# Side-chain changes in a minibinder against a bacterial alpha/beta hydrolase fold protein

The target is a bacterial alpha/beta hydrolase fold containing protein.

Target sequence: MKIERADLVAHDIGNMVGYAFAVQNPQRVTRFVLIDAPVPGIGPWEEVLKNPLLWHFRFGGPDMERLVAGRERIYLDRFWNEFSANPARFTEGSRAHYAKLYAQPGAMRAGFAQFAAFDQDAIDNKASLAANGKLSMPVLAIGGEKSFGPMMATVMPSPRATSPRV

Starting binder sequence: SFFFFFHHVYFHTVRPRNGRPPIIVVSPPPAPGDDDDFDFEALGFDPETAEIIRRIVRKEKPDDEEDEEELRRYVR

Backbone model:
């Protein structure tokens, strides 16, 4: 498989994968669009970490796994209710579906571990930025009004960064 | 958008009919539910392409696995 040149559109956790690809392969990315999530270590990351809405970045470990066991729906409902401009769009069927998936053994632990890795991801991305420099292609940031929209305007330092609308 | 859907990202390839370069979309696993109306037209995408990207971000399925294989080596 070959990808000669492409626009790269990344969403949520995909922003981290997209950043890693774009920094290592700048000549293959014509534009890099980031949607609705920060990239650890990049831009105003330290200010992002101070946002109390993002407390879940620090939530986890064996005791918290025990605390949420059997109550995953309550934990997940917080995200649907607080990060969407229209929480009612997340129907009971959808919410029950994801609560069941996250009730499976190890699922909450894996989700918590993903957030716990952000500190190391930030170190790695800062090192990559220092070694590779700022992205040279246009970088376009966009976010939903109630989720990461305001933060997306400041997410990526780039000489060509644009954040036209939220 | 939430970071809590299962484990990996999906890679989607959009190939505009107007001969422009392909668009690779890297997003979390499909789920019903996110209806934020991102204004891709303001970012310079033609309306047909913008609607395809919105469908992918709203968790509709991809149609090209070859580009997915190349990009997977960047998945943690």
């Amino acid at each position: 498989m070959k990808i000669e040149r492409a626009d790269l559109v990344a969403h949520d956790i995909g922003n981290m994968v997209g950043y890693a690809f774009a920094v290592q392969n700048p000549q293959r990315v014509t534009r890099f669009v980031l949607i609705d999530a920060p990239v650890p270590g990049i831009g105003p990351w330290e200010e992002v970490l101070k946002n109390p809405l993002l407390w879940h970045f620090r939530f986890g470990g064996p005791d918290m796994e025990r605390l949420v066991a059997g109550r995953e729906r309550i934990y997940l409902d917080r995200f649907w209710n607080e990060f969407s401009a229209n929480p009612a769009r997340f129907t009971e069927g959808s919410r029950a579906h994801y609560a069941k998936l996250y009730a499976q053994p190890g699922a909450m632990r894996a989700g918590f571990a993903q957030f716990a890795a952000f500190d190391q991801d930030a170190i790695d991305n800062k090192a990559s930025l220092a070694a590779n420099g700022k992205l040279s292609m246009p970088v376009l940031a966009i976010g939903g009004e109630k989720s990461f929209g305001p933060m997306m305007a400041t997410v990526m330092p780039s000489p060509r960064a644009t954040s036209p609308r939220v | 958008s939430f970071f809590f859907f299962f484990h990996h990202v999906y890679f989607h390839t959009v190939r505009p009919r107007n001969g422009r370069p392909p668009i690779i979309v890297v997003s979390p696993p499909p789920a019903p539910g996110d209806d934020d109306d991102f204004d891709f037209e303001a970012l310079g995408f033609d309306p047909e392409t913008a609607e395809i990207i919105r469908r992918i971000v709203r968790k509709e399925k991809p149609d090209d696995e070859e580009d997915e294989e190349e990009l997977r080596r960047y998945v943690r």

All structures and outcomes here are computational predictions, untested by experiment.

## V26I

The binder change V26I is predicted to be neutral, so the parent sequence stays. Like valine, Ile26 makes backbone hydrogen bonds with target Val9 and His11 and packs against target Ala10, Gly14 and Val17. Its extra carbon reaches target Leu8, but contacts lost at binder Phe5 and Val9 may offset this.

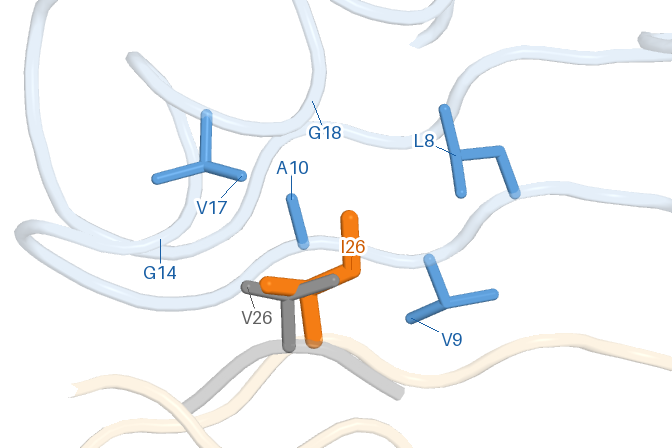
V26I beside target Leu8, Ala10, Gly14 and Val17, with the old side chain gray, the new one orange and the target's residues blue. The close-ups each come from a single predicted structure, whose polar contacts are dashed; the text follows the consensus of the predictions, so the two can differ.

## F11L and D67H

This candidate, with F11L and D67H, underperforms in silico and is set aside. Binder Phe11 rests on target Val17 and binder Asp67 on target Met1, whereas neither replacement keeps a stable contact. Either loss could be responsible.

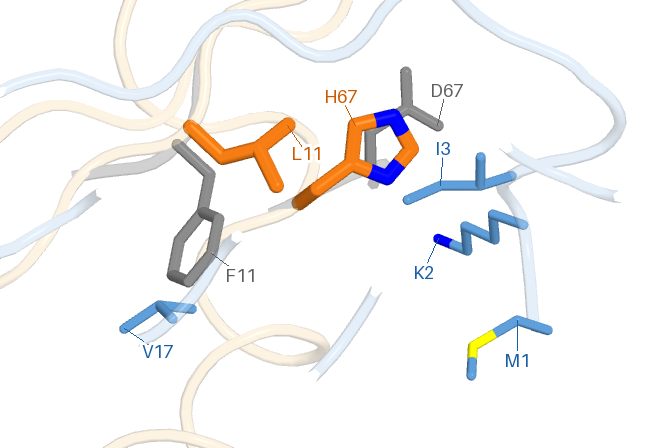
F11L and D67H with target Met1, Lys2, Ile3 and Val17.

## D35E

Predicted affinity is lower with D35E, which is not kept. The longer binder side chain still lies against target Arg89 and adds a salt bridge to it, while binder Val9 loses target Ile13. The contacts do not clearly explain the decline.

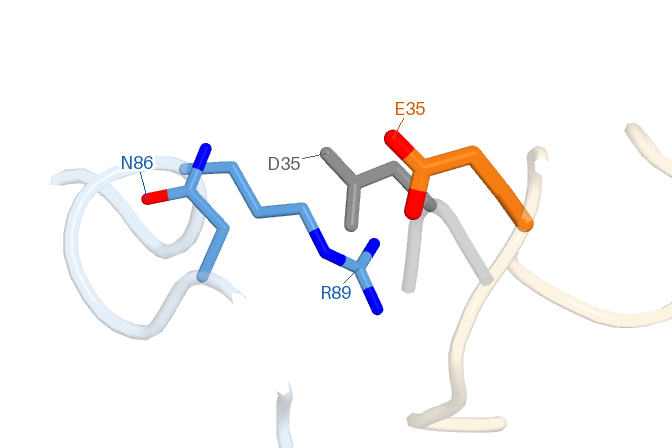
D35E near target Asn86 and Arg89.

## F5P, V26I and A31H

Together, F5P, V26I and A31H are predicted to be advantageous, and this candidate becomes the parent sequence. Binder Phe5 lies against target Tyr98; the compact, rigid Pro5 instead settles among target Leu76, Tyr102, Gly111 and Phe115, keeping the backbone hydrogen bond to Tyr102. Binder Ile26 again reaches target Leu8, and His31 meets target Asp12 where alanine only grazes target Tyr98.

Because V26I alone is neutral, the gain probably involves the other changes, whose contributions cannot be separated.

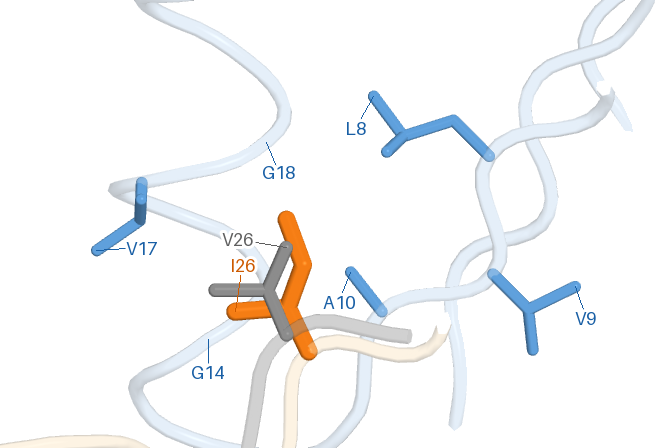
V26I among target Leu8, Val9, Ala10, Gly14 and Val17.

## I24Y, L43Y and F45D

The predicted effect of I24Y, L43Y and F45D is negative, and the parent sequence stands. Binder Tyr24 keeps its strand pairing but trades target Leu8 for Phe21. Binder Tyr43 loses leucine's contacts with target Arg31, Val33 and Leu140. Binder Asp45 forms a salt bridge with target Arg160 in place of phenylalanine's packing on Arg31 and Val33. The binder shifts, perhaps because a charge pair poorly replaces this nonpolar cover.

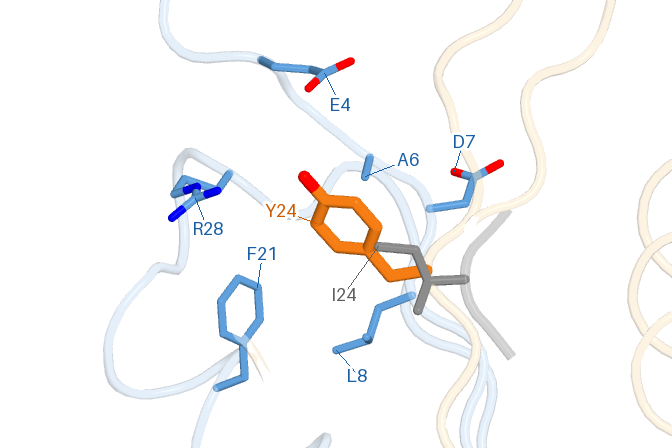
I24Y with target Ala6, Asp7, Leu8 and Phe21.

## F4D, F40W and K59F

Combining F4D, F40W and K59F is predicted to be deleterious, and none is retained. Binder Phe4 packs among target Leu76, Phe79 and Trp80, surroundings ill suited to a carboxylate; in the shifted complex, Asp4 makes only a backbone hydrogen bond to target Tyr102. Binder Trp40 keeps target Ile35 and exchanges Ile142 for Val9 and Val33, while binder Phe59 loses lysine's faint contact with target His11. F4D is a plausible but unisolated cause.

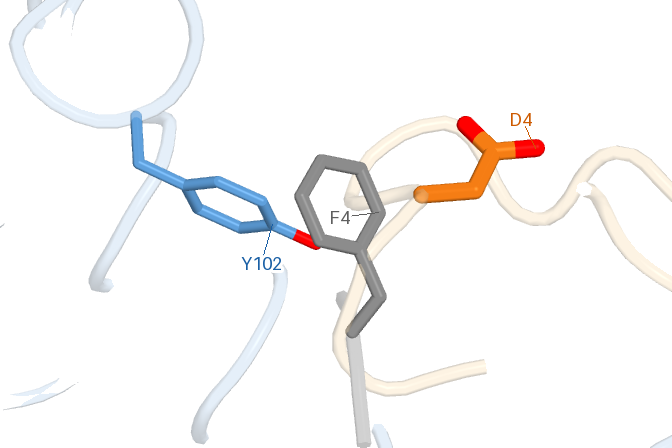
F4D near target Tyr102, with the old binder superimposed on the new pose.

## P22N, I24E and D35E

With P22N, I24E and D35E, predicted affinity is far lower, and the candidate is discarded. No reliable binding arrangement emerges. In the parent sequence, binder Pro22 and Ile24 pair with the target strand, Ile24 covers target Ala6 and Leu8, and binder Asp35 hydrogen-bonds to the backbone of target Ala85 and Asn86. A charge at position 24 may disrupt the strand packing, although D35E already underperforms alone.

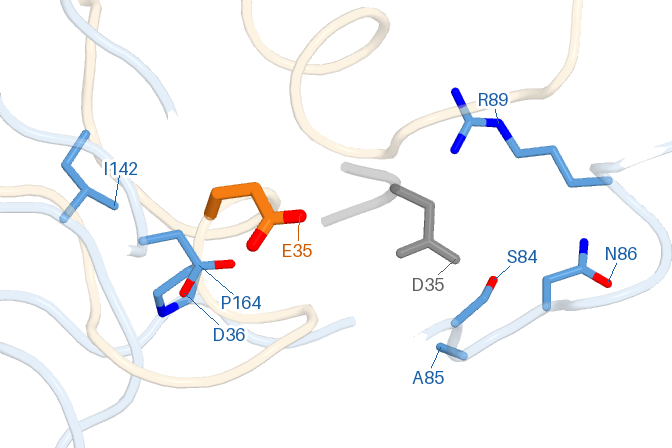
D35E near target Ala85, Asn86 and Arg89, with the variant superimposed on the earlier design's pose.

## F2K, F38K and G44Y

The candidate carrying F2K, F38K and G44Y underperforms severely in silico and is dropped. Binder Phe2 nestles against target Ala37, Pro38, Phe57 and Phe118; Lys2 instead pairs with target Asp36 as the binder moves. Binder Lys38 gives up the ring's packing on target Ile35, Asp36 and Ile142, and position 44 remains marginal with either residue. Replacing aromatic anchors with charges probably accounts for much of the loss.

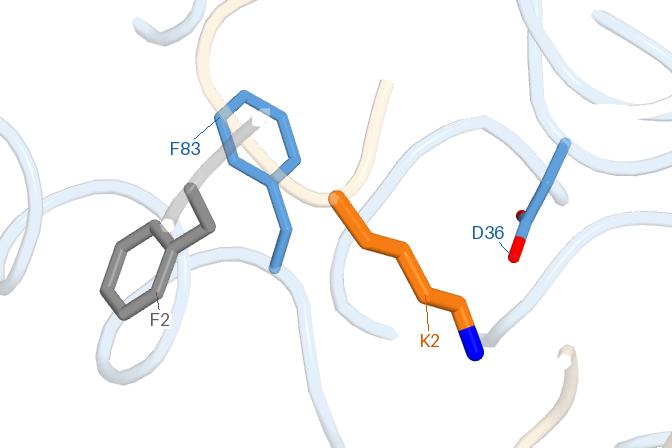
F2K with target Asp36 and Phe83, the old binder overlaid on the new pose.

## F45V

On its own, F45V is predicted to be highly damaging and is not adopted. Binder Phe45 covers target Arg31 and Val33, whereas valine merely brushes target Leu140. The binder is displaced, and its Ile23 leaves target Asp7 and Val9. Since valine is also nonpolar, the ring's size and reach appear to matter.

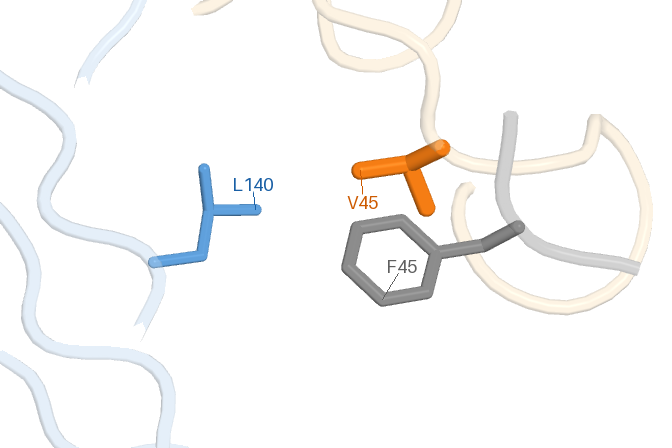
F45V beside target Leu140, with the old binder overlaid on the new pose.

## D34Y

D34Y is predicted to be tolerated, without gain, leaving the parent sequence unchanged. Binder Asp34 forms a salt bridge with target Arg89; tyrosine substitutes a backbone hydrogen bond to that residue and packs on target His11. The salt bridge therefore seems replaceable.

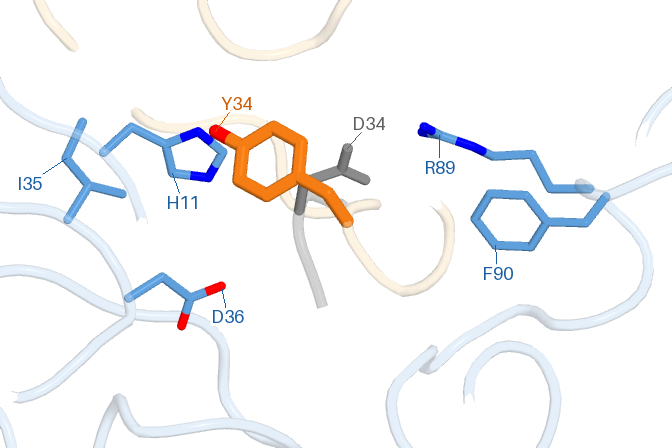
D34Y with target His11, Ile35, Asp36 and Arg89.

## V57L

The V57L candidate outperforms the parent sequence in silico and succeeds it. Both side chains extend from the binder's first helix to target His11. Elsewhere, binder Phe11 regains target Val17 and binder Phe40 gains target Val9, while binder Ile26 and Phe38 lose some packing. The longer leucine may seat the binder better, though its own contacts do not show why.

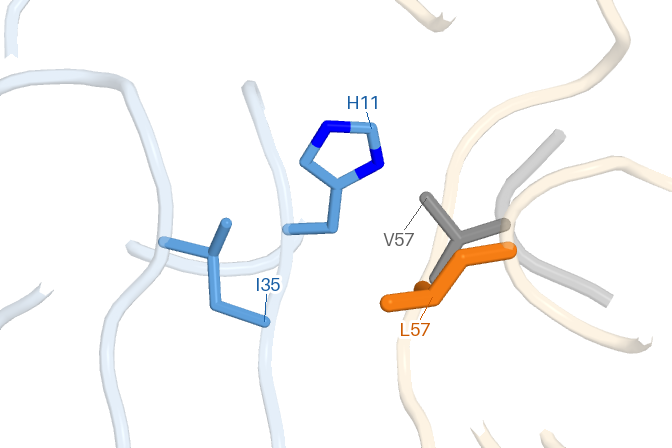
V57L next to target His11 and Ile35.

## F2H, P32H and F40Y

A strongly negative effect is predicted for F2H, P32H and F40Y, so they are not carried forward. Binder His2 keeps a backbone hydrogen bond to target Asp12 but leaves phenylalanine's pocket for target Phe148. Binder Pro32 sits among target Phe79, Trp80, Phe83 and Phe90, whereas His32 turns to target Arg89. Binder Tyr40 keeps target Ile35 but loses Val9. The shifted pose may reflect polar rings fitting these nonpolar sites poorly.

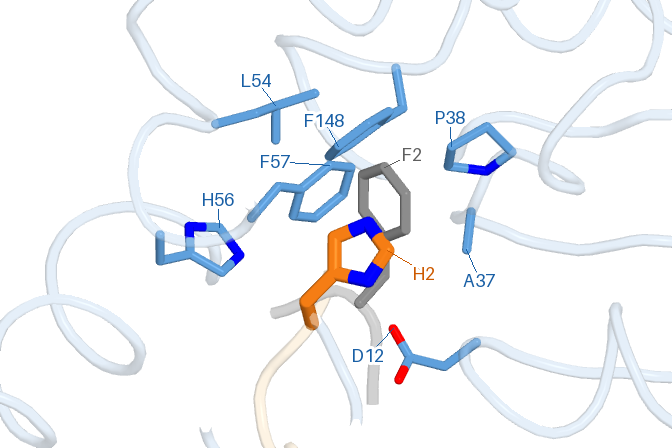
F2H with target Asp12, Ala37, Pro38, Phe57 and Phe148.

## I23K and D34E

I23K with D34E is predicted to be severely deleterious and is rejected. The binder has no dependable placement. In the parent sequence, its Ile23 packs on target Asp7 and Val9, and its Asp34 pairs with target Arg89. Glutamate preserves the charge at a position that tolerates tyrosine, making the strand lysine the likelier cause.

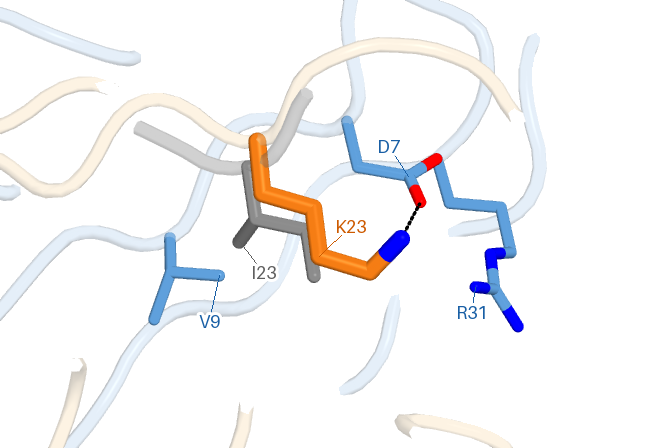
I23K near target Asp7, Val9 and Arg31.

## F2Y, F6L and I24E

Predicted affinity is much lower with F2Y, F6L and I24E, and the parent sequence remains. The modelled placement is too uncertain to assign new contacts. The changes add a hydroxyl to binder Phe2, remove the ring of binder Phe6 from target Tyr98 and Tyr102, and put a charge on the strand facing target Leu8. Both I24E candidates lose a defined pose, which implicates that change without isolating it.

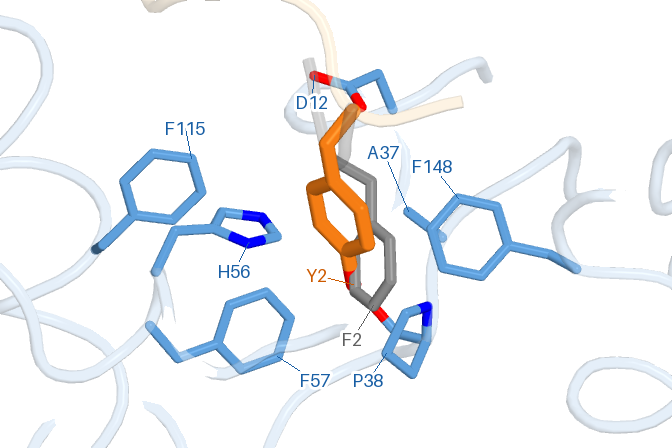
F2Y with target Asp12, Ala37, Pro38, Phe57 and Phe115.

## V9Q, I26Y and R76Y

The combination of V9Q, I26Y and R76Y underperforms in silico and is not kept. Binder Gln9 loses valine's packing on target Ile13 and Val17. Binder Tyr26 preserves the strand hydrogen bonds but loses target Ala10, and binder position 76 has no lasting contact before or after. The polar glutamine or the bulky tyrosine at 26 could explain the accompanying shift in pose.

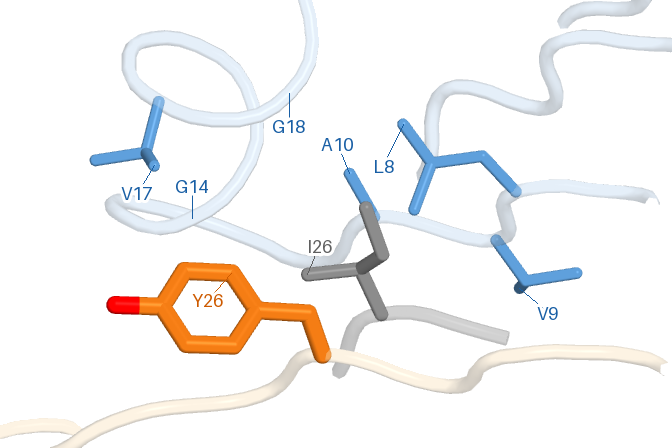
I26Y beside target Val9, Ala10, Gly14 and Val17.

## D34A and F38Y

D34A and F38Y are jointly predicted to be beneficial and enter the parent sequence. Binder Ala34 gives up the salt bridge to target Arg89 and only skims target His11. Binder Tyr38 keeps phenylalanine's packing on target Ile35, Ile142 and Gly143 and adds a hydrogen bond to target Asp36. The binder's own Asp36 also no longer lies close to that like-charged residue. The new bond and reduced repulsion may both contribute.

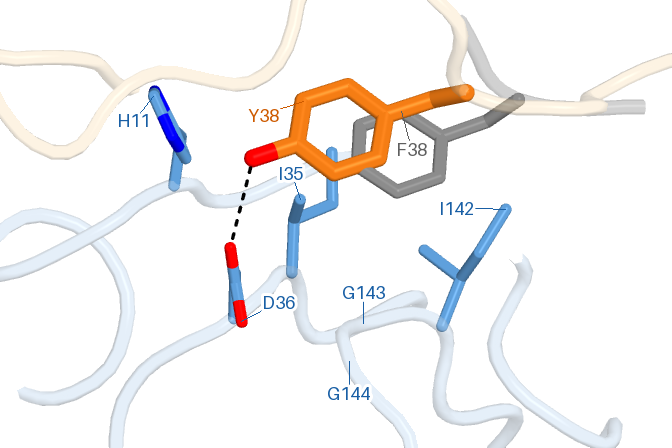
F38Y among target Ile35, Asp36, Ile142 and Gly143.

## F2L, V25W and S27H

The candidate with F2L, V25W and S27H is predicted to bind far more weakly and is set aside. Binder Leu2 retains packing on target Ala37 and Phe118 but loses much of the pocket, including target Trp45 and Phe57. Binder Trp25 spreads over target Val9, His11 and Ile35, where valine hardly engages, while binder His27 loosens serine's contact with His11. An underfilled pocket or a crowded strand could be responsible.

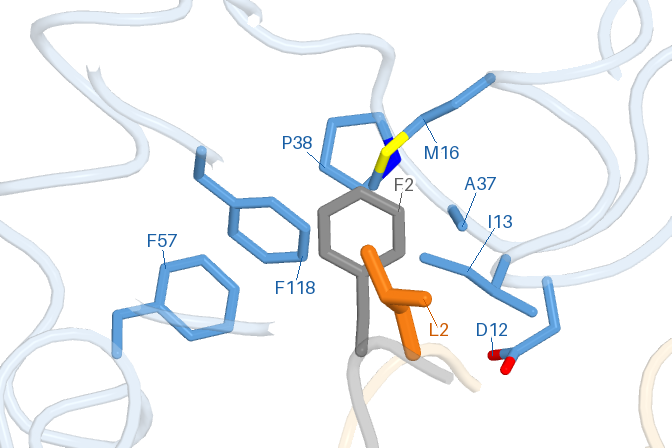
F2L with target Asp12, Ile13, Ala37, Pro38, Phe57 and Phe118.

## R15L, I23H and Y38R

R15L, I23H and Y38R are predicted to be very damaging and are not retained. No credible pose is obtained. The changes remove binder Arg15's salt bridge to target Glu4, binder Ile23's nonpolar side chain beside target Val9, and binder Tyr38's ring against target Ile35 and Ile142. Their effects cannot be disentangled.

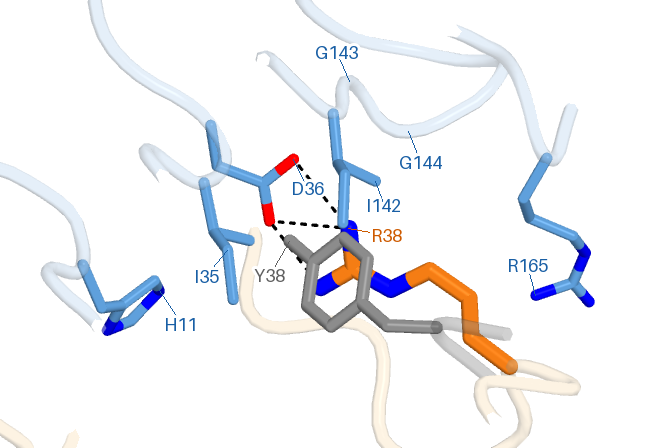
Y38R near target Ile35, Asp36, Ile142 and Arg165.

## The final design

The best design carries F5P, V26I, A31H, D34A, F38Y and V57L. It greatly outperforms the starting sequence in silico, with a confidently predicted interface.

Final binder sequence: SFFFPFHHVYFHTVRPRNGRPPIIVISPPPHPGADDDYDFEALGFDPETAEIIRRILRKEKPDDEEDEEELRRYVR

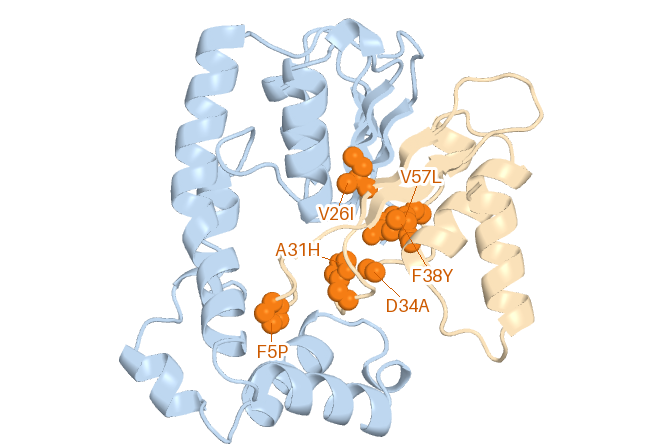
The final complex, with the target pale blue, the binder pale orange and side chains that differ from the start as orange spheres.

## What the predictions favor

The predictions favor a binder that pairs its backbone with the target strand from Asp7 to His11, using isoleucine at binder positions 23 and 24 and valine or isoleucine at 26. Leucine at binder position 57 is preferred over valine against target His11.

Nonpolar rings carry much of the remaining interface. Binder Phe2 fills the pocket around target Pro38, Trp45, Phe57 and Phe118, while binder Phe4, Pro5 and Pro32 cover the region around target Leu76, Phe79, Trp80 and Tyr102. Binder Phe45 lies on target Arg31 and Val33, and binder Tyr38 combines packing with a hydrogen bond to target Asp36. Binder position 34 needs no charge.

The predictions argue against shrinking binder Phe45, lengthening binder Asp35, replacing binder Phe2, or placing charged or polar side chains at the strand and nonpolar anchor positions. Only the first two rest on single changes; the others are inferred from combinations. New salt bridges appear in several underperforming candidates and seem a poor substitute for close packing.